# Fitting an antibody to rice replication protein A

The target was the 14 kDa subunit of replication protein A from rice (Oryza), the smallest member of a complex that binds single-stranded DNA.

Target sequence: MDTSGPAAFVNGEILKMFVGRRVRTVVQAQREEGGLLIGQSTDGHQLTIKGASGAPMSHYVEIIGIAEPNQAIRAEVCTDFGENFDPAPFNGLCKLANGQMKDLFL

The binder was an antibody Fv, made of a heavy and a light variable domain.

Starting sequences: VH: QVQLVQSGAEVKKPGASVKVSCKAFGYTFTKYALHWVRQAPGQGLEWVGWIIIASGHANYAQKFQGRVTMTRDTSISTAYMELSRLRSDDTAVYYCAREVPIEDFHSYFQYWGQGTMVTVSS VL: DIQMTQSPSSVSASVGDRVTIACRASQSIHNFLNWYQQRPGKAPQLLIYAASKLQSGVPSRFSGSGSGTDFTLTINSLQPEDFATYYCQQDFTSYATFGGGTKLEIK

Predicted starting complex, target first:
Amino acid sequence: MDTSGPAAFVNGEILKMFVGRRVRTVVQAQREEGGLLIGQSTDGHQLTIKGASGAPMSHYVEIIGIAEPNQAIRAEVCTDFGENFDPAPFNGLCKLANGQMKDLFL
Amino acid sequence: QVQLVQSGAEVKKPGASVKVSCKAFGYTFTKYALHWVRQAPGQGLEWVGWIIIASGHANYAQKFQGRVTMTRDTSISTAYMELSRLRSDDTAVYYCAREVPIEDFHSYFQYWGQGTMVTVSS
Amino acid sequence: DIQMTQSPSSVSASVGDRVTIACRASQSIHNFLNWYQQRPGKAPQLLIYAASKLQSGVPSRFSGSGSGTDFTLTINSLQPEDFATYYCQQDFTSYATFGGGTKLEIK
């Protein structure tokens, strides 16, 4: 899987604006149901991840994939960050990368 | 009715490039992804990659990374697959196929183009 | 990458026979498995999705079963039109992966 292509940094709040696009996000794994990883975004939204490798519960997992309707992502790459991940700076990064501060990431 | 119509057969020499087209009819072109799948003579189906028509973002199988490019022109509802640095084992029928998403995040390839034979010979 | 392995690669059978085709994934794909039929010179056609659900218009003599890594397509009471090649395909990941195919030939 080539992960060198562009992926927008998103959290749960803005994921719906990126349907059909490659995104990068972080979720805390909560459970698996029928092959779907259910996790909480860094801003507290429930996301559904298809195609994820099994991740230990309560671990933070970086997901690179294609955004789909209904707060879902079709995963391309999953990276296990463990339990020691601070979600707050990630939300700030999402605002900067996609908001009024977007030019700082050129 | 949904239909995918592909460009005609191609004969190429090793080292050349080929660009196959797939024109969509009967549905909103930008609503669905298109996949490309090939089949060498007497062989099985091999996934090449896919393109999200709305965004133009494409993903390729590792085997083809660096040699394949998938694009589209939404004004004429047409997708393209270009394969470069052709070699004899690229000889195959190339299909475009529309992914149909269904409930609970399942999907399948319901609609297929008729296939485009690409022959690579010296 | 998820590898899909089909067996047998070919089978000879007679009209009226029952045939079973196997597909195995290199890791769990839960029920994200589709089956296609391909007749010579034609594009593949969907038979079964979500491991066991029959596509509209497909005869009830076709059935699918399995979950996780091991899947089976069964054709009961073969008909002349069933002599074709059958492929499994996983839709669990963003990359689709097909099995190698099983050619069903008339004995």

The site lay mostly on the target's strands and partly on its loops. It mixed charged residues (R22, K50, E68, R74 and E76) with hydrophobic ones (L36, I66 and A72) and with glycines that leave the backbone accessible (G20, G35 and G51).

Residues are numbered sequentially along each chain, without an antibody numbering scheme. Each mutant was compared with the template, meaning the best design up to that point. All structures and effects came from computational prediction, and none was confirmed by experiment.

## Heavy CDR-H2 and CDR-H3 alongside light CDR-L3

The first mutant combined heavy N to D at position 59 with light Y to M at position 95, and predicted affinity fell sharply. In the template, heavy N59 in CDR-H2 hydrogen-bonded to target R22 and E76, while light Y95 in CDR-L3 lay against target M1. The mutant could not be placed reliably on the target. Aspartate lacks asparagine's hydrogen-bond donor and might repel E76, but the loss of the tyrosine ring could also have contributed.

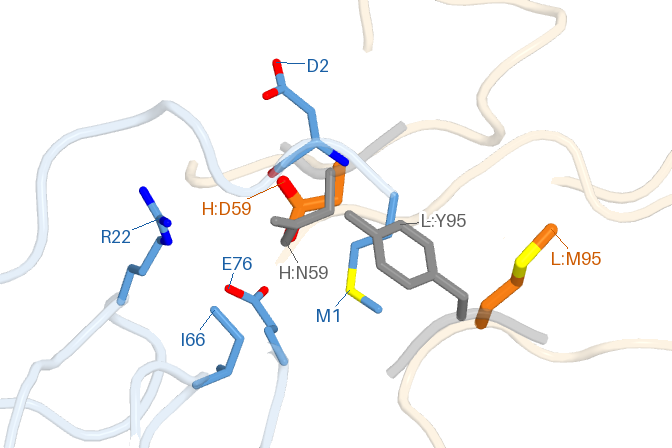
Heavy N to D at position 59 and light Y to M at position 95 are shown near target M1, R22 and E76, with old side chains in gray, new ones in orange and target residues in blue. Only one of the repeated predictions is pictured each time, with dashes for its possible hydrogen bonds; the description keeps to bonds found in a majority of the models.

Heavy F to W at position 105, paired with light S to D at position 94, came out far behind in the prediction. Heavy F105 in CDR-H3 had nestled against target L36, T48 and A72, with its backbone hydrogen-bonded to K50. Light S94 in CDR-L3 had touched target R74. No dependable binding arrangement emerged for the mutant. Tryptophan may have been too bulky for that patch, although its effect could not be separated from that of the new charge.

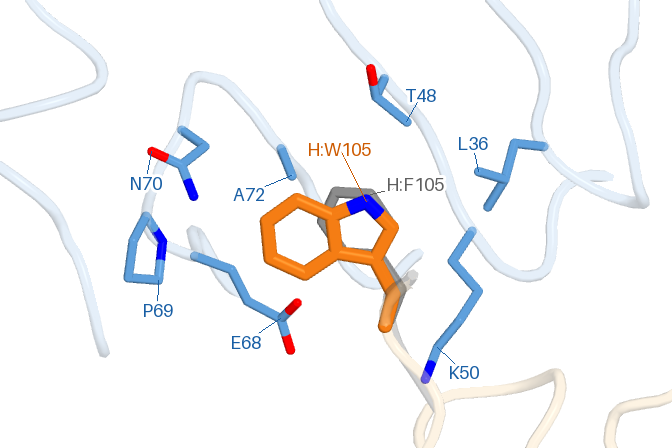
Heavy F to W at position 105 is shown with the mutant laid onto the template's pose, near target L36, T48, K50 and A72.

## Heavy CDR-H1 and CDR-H2 facing the target's arginines

Predicted affinity rose greatly with heavy A to Y at position 33. The small alanine in CDR-H1 had made no consistent contact, whereas tyrosine reached target R74 and rested against it. Light D91 also gained a salt bridge to target K50. An aromatic ring offers a broad face to arginine's flat, charged end, which plausibly explained part of the gain. This mutant became the template.

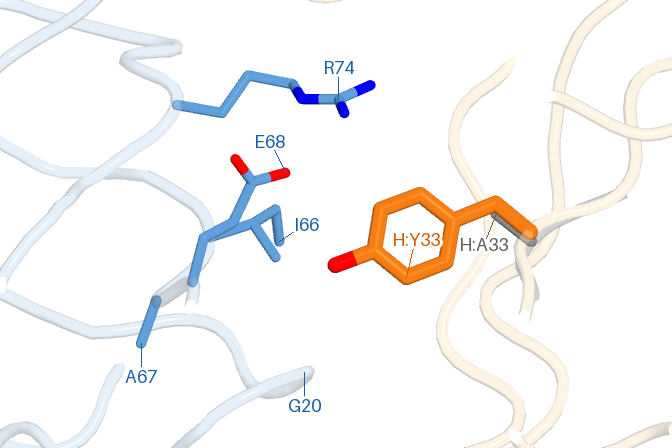
Heavy A to Y at position 33 is shown with target I66, E68 and R74.

Heavy H to V at position 57 was predicted to be beneficial. In the template, this CDR-H2 histidine leaned on target R22 and I66. Valine only grazed those residues and G20, but the backbone of neighboring heavy A58 gained a hydrogen bond to R22. The smaller side chain may have let the arginine settle against the loop. Heavy V57 was carried forward along with Y33.

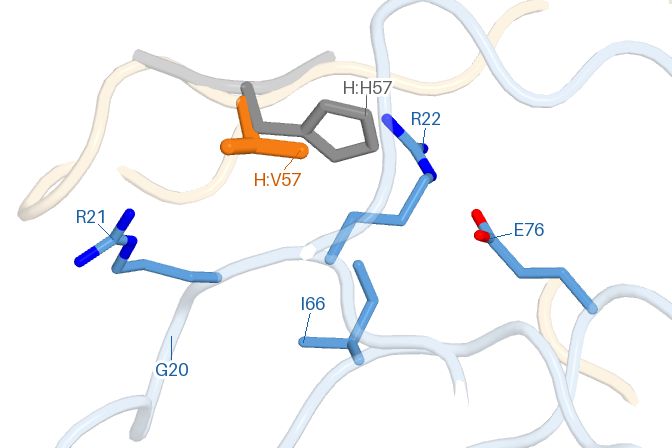
Heavy H to V at position 57 is shown with target G20, R22 and I66.

## The heavy chain across the target's strands

The substitution of heavy F to Y at position 105 was predicted to be neutral. Tyrosine kept the contacts with target L36, T48 and A72 and the backbone hydrogen bond to K50, while light H30 lost touch with target G34. The patch seemed to accept either six-membered ring, with no evident use for the hydroxyl. The template kept phenylalanine.

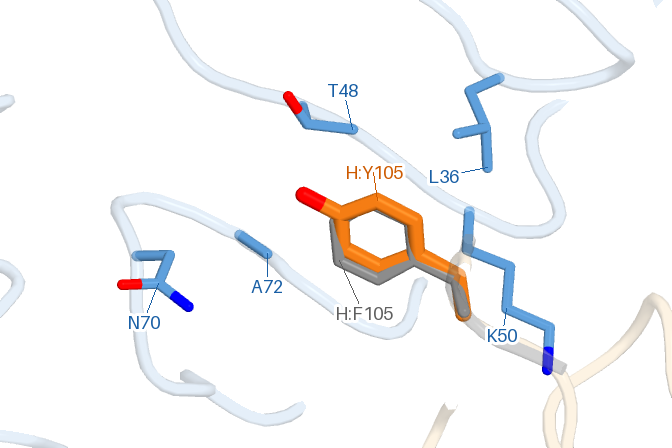
Heavy F to Y at position 105 is shown with target L36, T48, K50 and A72.

A mutant carrying heavy Y to F at position 33 and heavy I to N at position 52 had much lower predicted affinity. In the current template, Y33 hydrogen-bonded to target E68 as well as lying against R74, and I52 in CDR-H2 covered target G20 and I66. The mutant's placement was too uncertain to read contacts from. Phenylalanine cannot make that hydrogen bond, and polar asparagine is a poor match for I66, so either substitution or both could have been responsible.

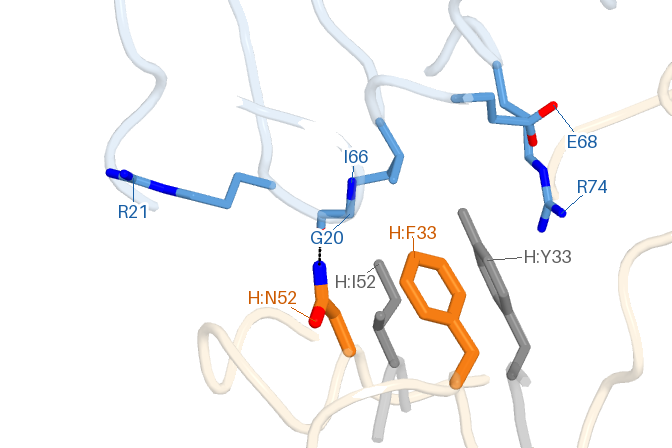
Heavy Y to F at position 33 and heavy I to N at position 52 are shown with target G20, I66, E68 and R74.

On its own, heavy Y to I at position 33 was predicted to be deleterious. Isoleucine gave up the hydrogen bond to target E68 and scarcely reached R74, and light H30 lost its contact with target G34. Hydrophobicity alone apparently could not replace tyrosine's reach, ring and polar tip.

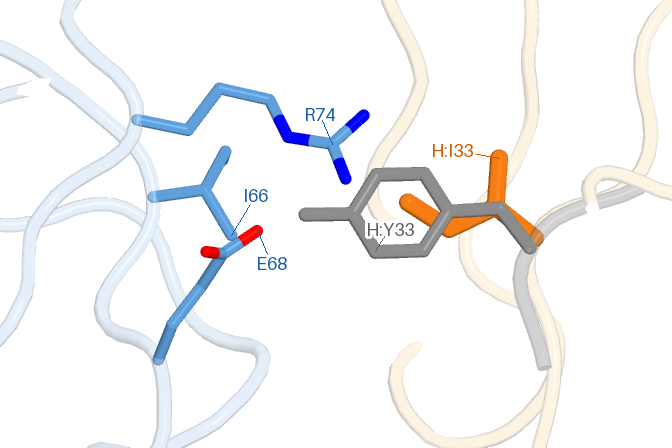
Heavy Y to I at position 33 is shown with target I66, E68 and R74.

With heavy E to F at position 99, predicted affinity fell steeply. This CDR-H3 glutamate had formed a salt bridge with target R74, and the mutant yielded no trustworthy model of the complex. Losing the arginine's charge partner was a likely cause, perhaps compounded by crowding from the new ring. The template kept E99.

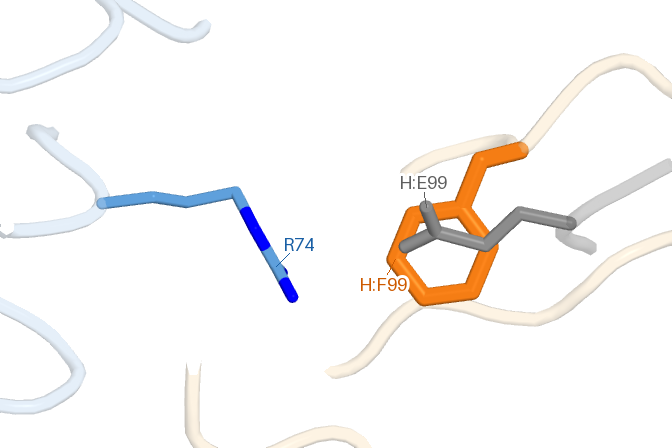
Heavy E to F at position 99 is shown with target R74.

## Light CDR-L3 and the target's loops

Light F to Y at position 92 came out about level in the prediction. Phenylalanine had rested on target G35 and G51. Tyrosine kept those contacts, reached K50 and S53, and hydrogen-bonded to the backbone of G35 and S53. The extra contacts brought no clear gain, possibly because the new bonds only repaid the cost of taking the hydroxyl out of water.

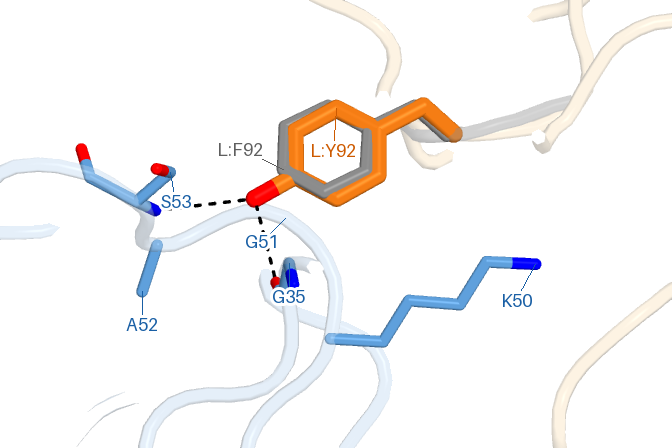
Light F to Y at position 92 is shown with target G35, K50, G51 and S53.

Light F to L at position 92 left predicted affinity essentially unchanged. Leucine held on to target G51 but lost G35. Together, the two mutants suggested a tolerant position where a sizable side chain sufficed, aromatic or not. Neither substitution was carried forward.

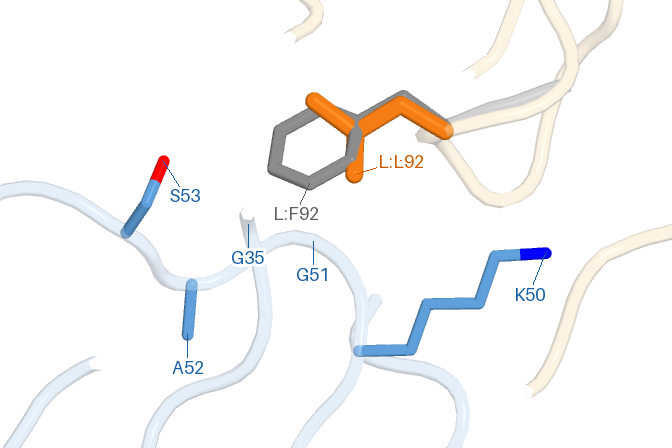
Light F to L at position 92 is shown with target G35, K50, G51 and S53.

## Heavy CDR-H2 and CDR-H3 around G20 and E68

Heavy A to Q at position 58, together with heavy I to L at position 102, came out ahead in the prediction. The backbone of A58 had hydrogen-bonded to target S4 and R22, and Q58 retained only the bond to R22. In CDR-H3, I102 had lacked a lasting contact, whereas L102 lay against target E68. Light S94 lost its contact with target R74. Leucine's different branching may have helped it meet the glutamate's carbon stem, but neither substitution was tested alone. Both entered the template.

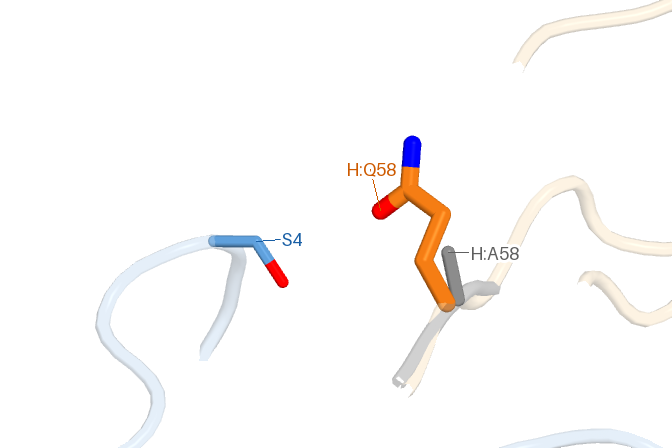
Heavy A to Q at position 58 is shown with target S4.

The pairing of heavy W to Y at position 50 and heavy S to Y at position 55 was predicted to be strongly deleterious. In CDR-H2, W50 had pressed against target I66, and S55 had hydrogen-bonded to the backbone of target G20. Y50 instead bonded to target E76, while Y55 bonded to the backbone of target V19 and touched G20 and R21. Heavy N59 lost its own bond to E76, and light S94 regained contact with R74. The new interactions apparently did not make up for those displaced, though each substitution's share remained unknown.

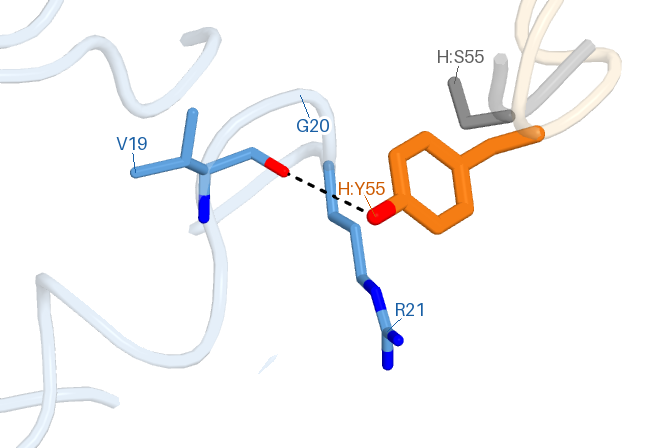
Heavy S to Y at position 55 is shown with target V19, G20 and R21.

## Around target K50, E68 and R74

Heavy S to T at position 107 was neutral in the prediction. The CDR-H3 serine had hydrogen-bonded to target K50, whereas threonine only brushed K50 and R74. That bond seemed dispensable, perhaps because several other binder residues also engaged the lysine. Serine stayed in the template.

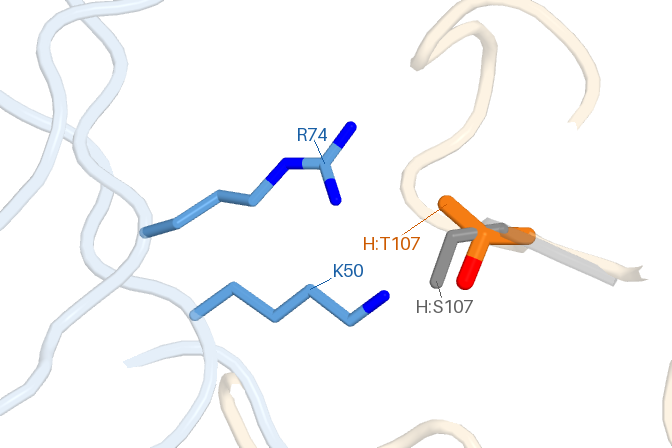
Heavy S to T at position 107 is shown with target K50 and R74.

Predicted affinity held steady with light F to Y at position 32. Either ring in CDR-L1 lay along target K50, and the added hydroxyl found no hydrogen-bond partner on the target. The shared ring probably supplied what mattered, and the substitution was not kept.

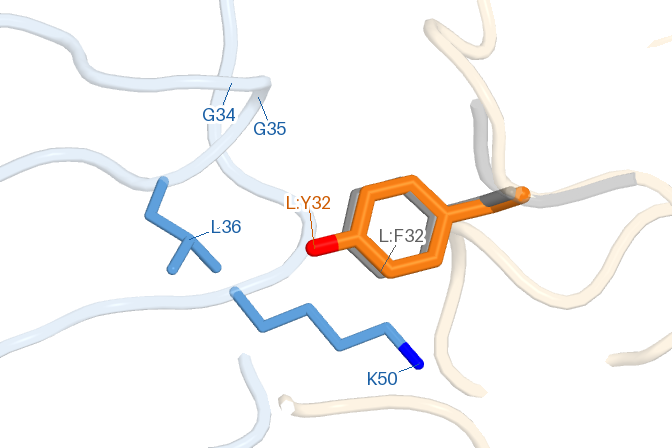
Light F to Y at position 32 is shown with target G34, G35, L36 and K50.

For heavy Y to P at position 33 combined with heavy L to I at position 102, predicted affinity was lower. Proline lost tyrosine's contacts with target E68 and R74, and isoleucine lost leucine's contact with E68. Heavy W50 gained a contact with R74, evidently without making up the difference. The result agreed with the earlier mutants at these positions, but it did not show how much each substitution cost.

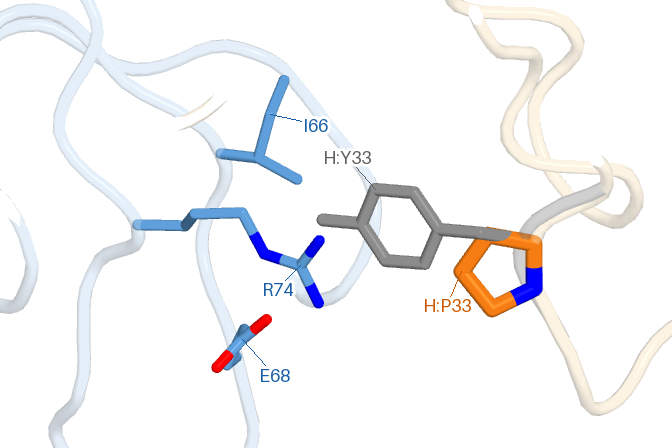
Heavy Y to P at position 33 is shown with target I66, E68 and R74.

## The whole interface

The best design overall carried four heavy-chain substitutions: A to Y at position 33, H to V at position 57, A to Q at position 58 and I to L at position 102. Its predicted affinity was far higher than that of the starting design, and its interface was modelled with confidence.

Final sequences: VH: QVQLVQSGAEVKKPGASVKVSCKAFGYTFTKYYLHWVRQAPGQGLEWVGWIIIASGVQNYAQKFQGRVTMTRDTSISTAYMELSRLRSDDTAVYYCAREVPLEDFHSYFQYWGQGTMVTVSS VL: DIQMTQSPSSVSASVGDRVTIACRASQSIHNFLNWYQQRPGKAPQLLIYAASKLQSGVPSRFSGSGSGTDFTLTINSLQPEDFATYYCQQDFTSYATFGGGTKLEIK

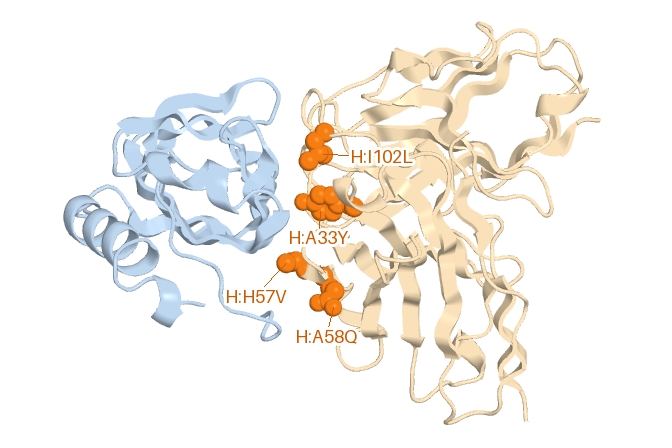
The whole final complex is shown with the target in pale blue, the binder in pale orange and the side chains that differ from the start as orange spheres.

The predictions most clearly favored engaging target R74 with both an acid at heavy position 99 and a tyrosine at heavy position 33, whose hydroxyl could also reach E68. They favored valine over histidine at heavy position 57, near target R22, and heavy Q58 and L102 as a pair. The target patch of L36, T48 and A72 suited either phenylalanine or tyrosine at heavy position 105.

Evidence from double mutants, which was less direct, favored keeping hydrophobic heavy W50 and I52 against target I66, small polar heavy S55 beside G20, and uncharged heavy N59 beside E76. There was more freedom around target K50 and the nearby loops, where light position 32 accepted F or Y, light position 92 accepted F, Y or L, and heavy position 107 accepted S or T.

The predictions argued against replacing heavy E99 with a hydrophobic ring or heavy Y33 with a shorter aliphatic residue. More tentatively, they also disfavored tryptophan at heavy position 105 and trading the hydrophobic cover over target I66 for polar groups.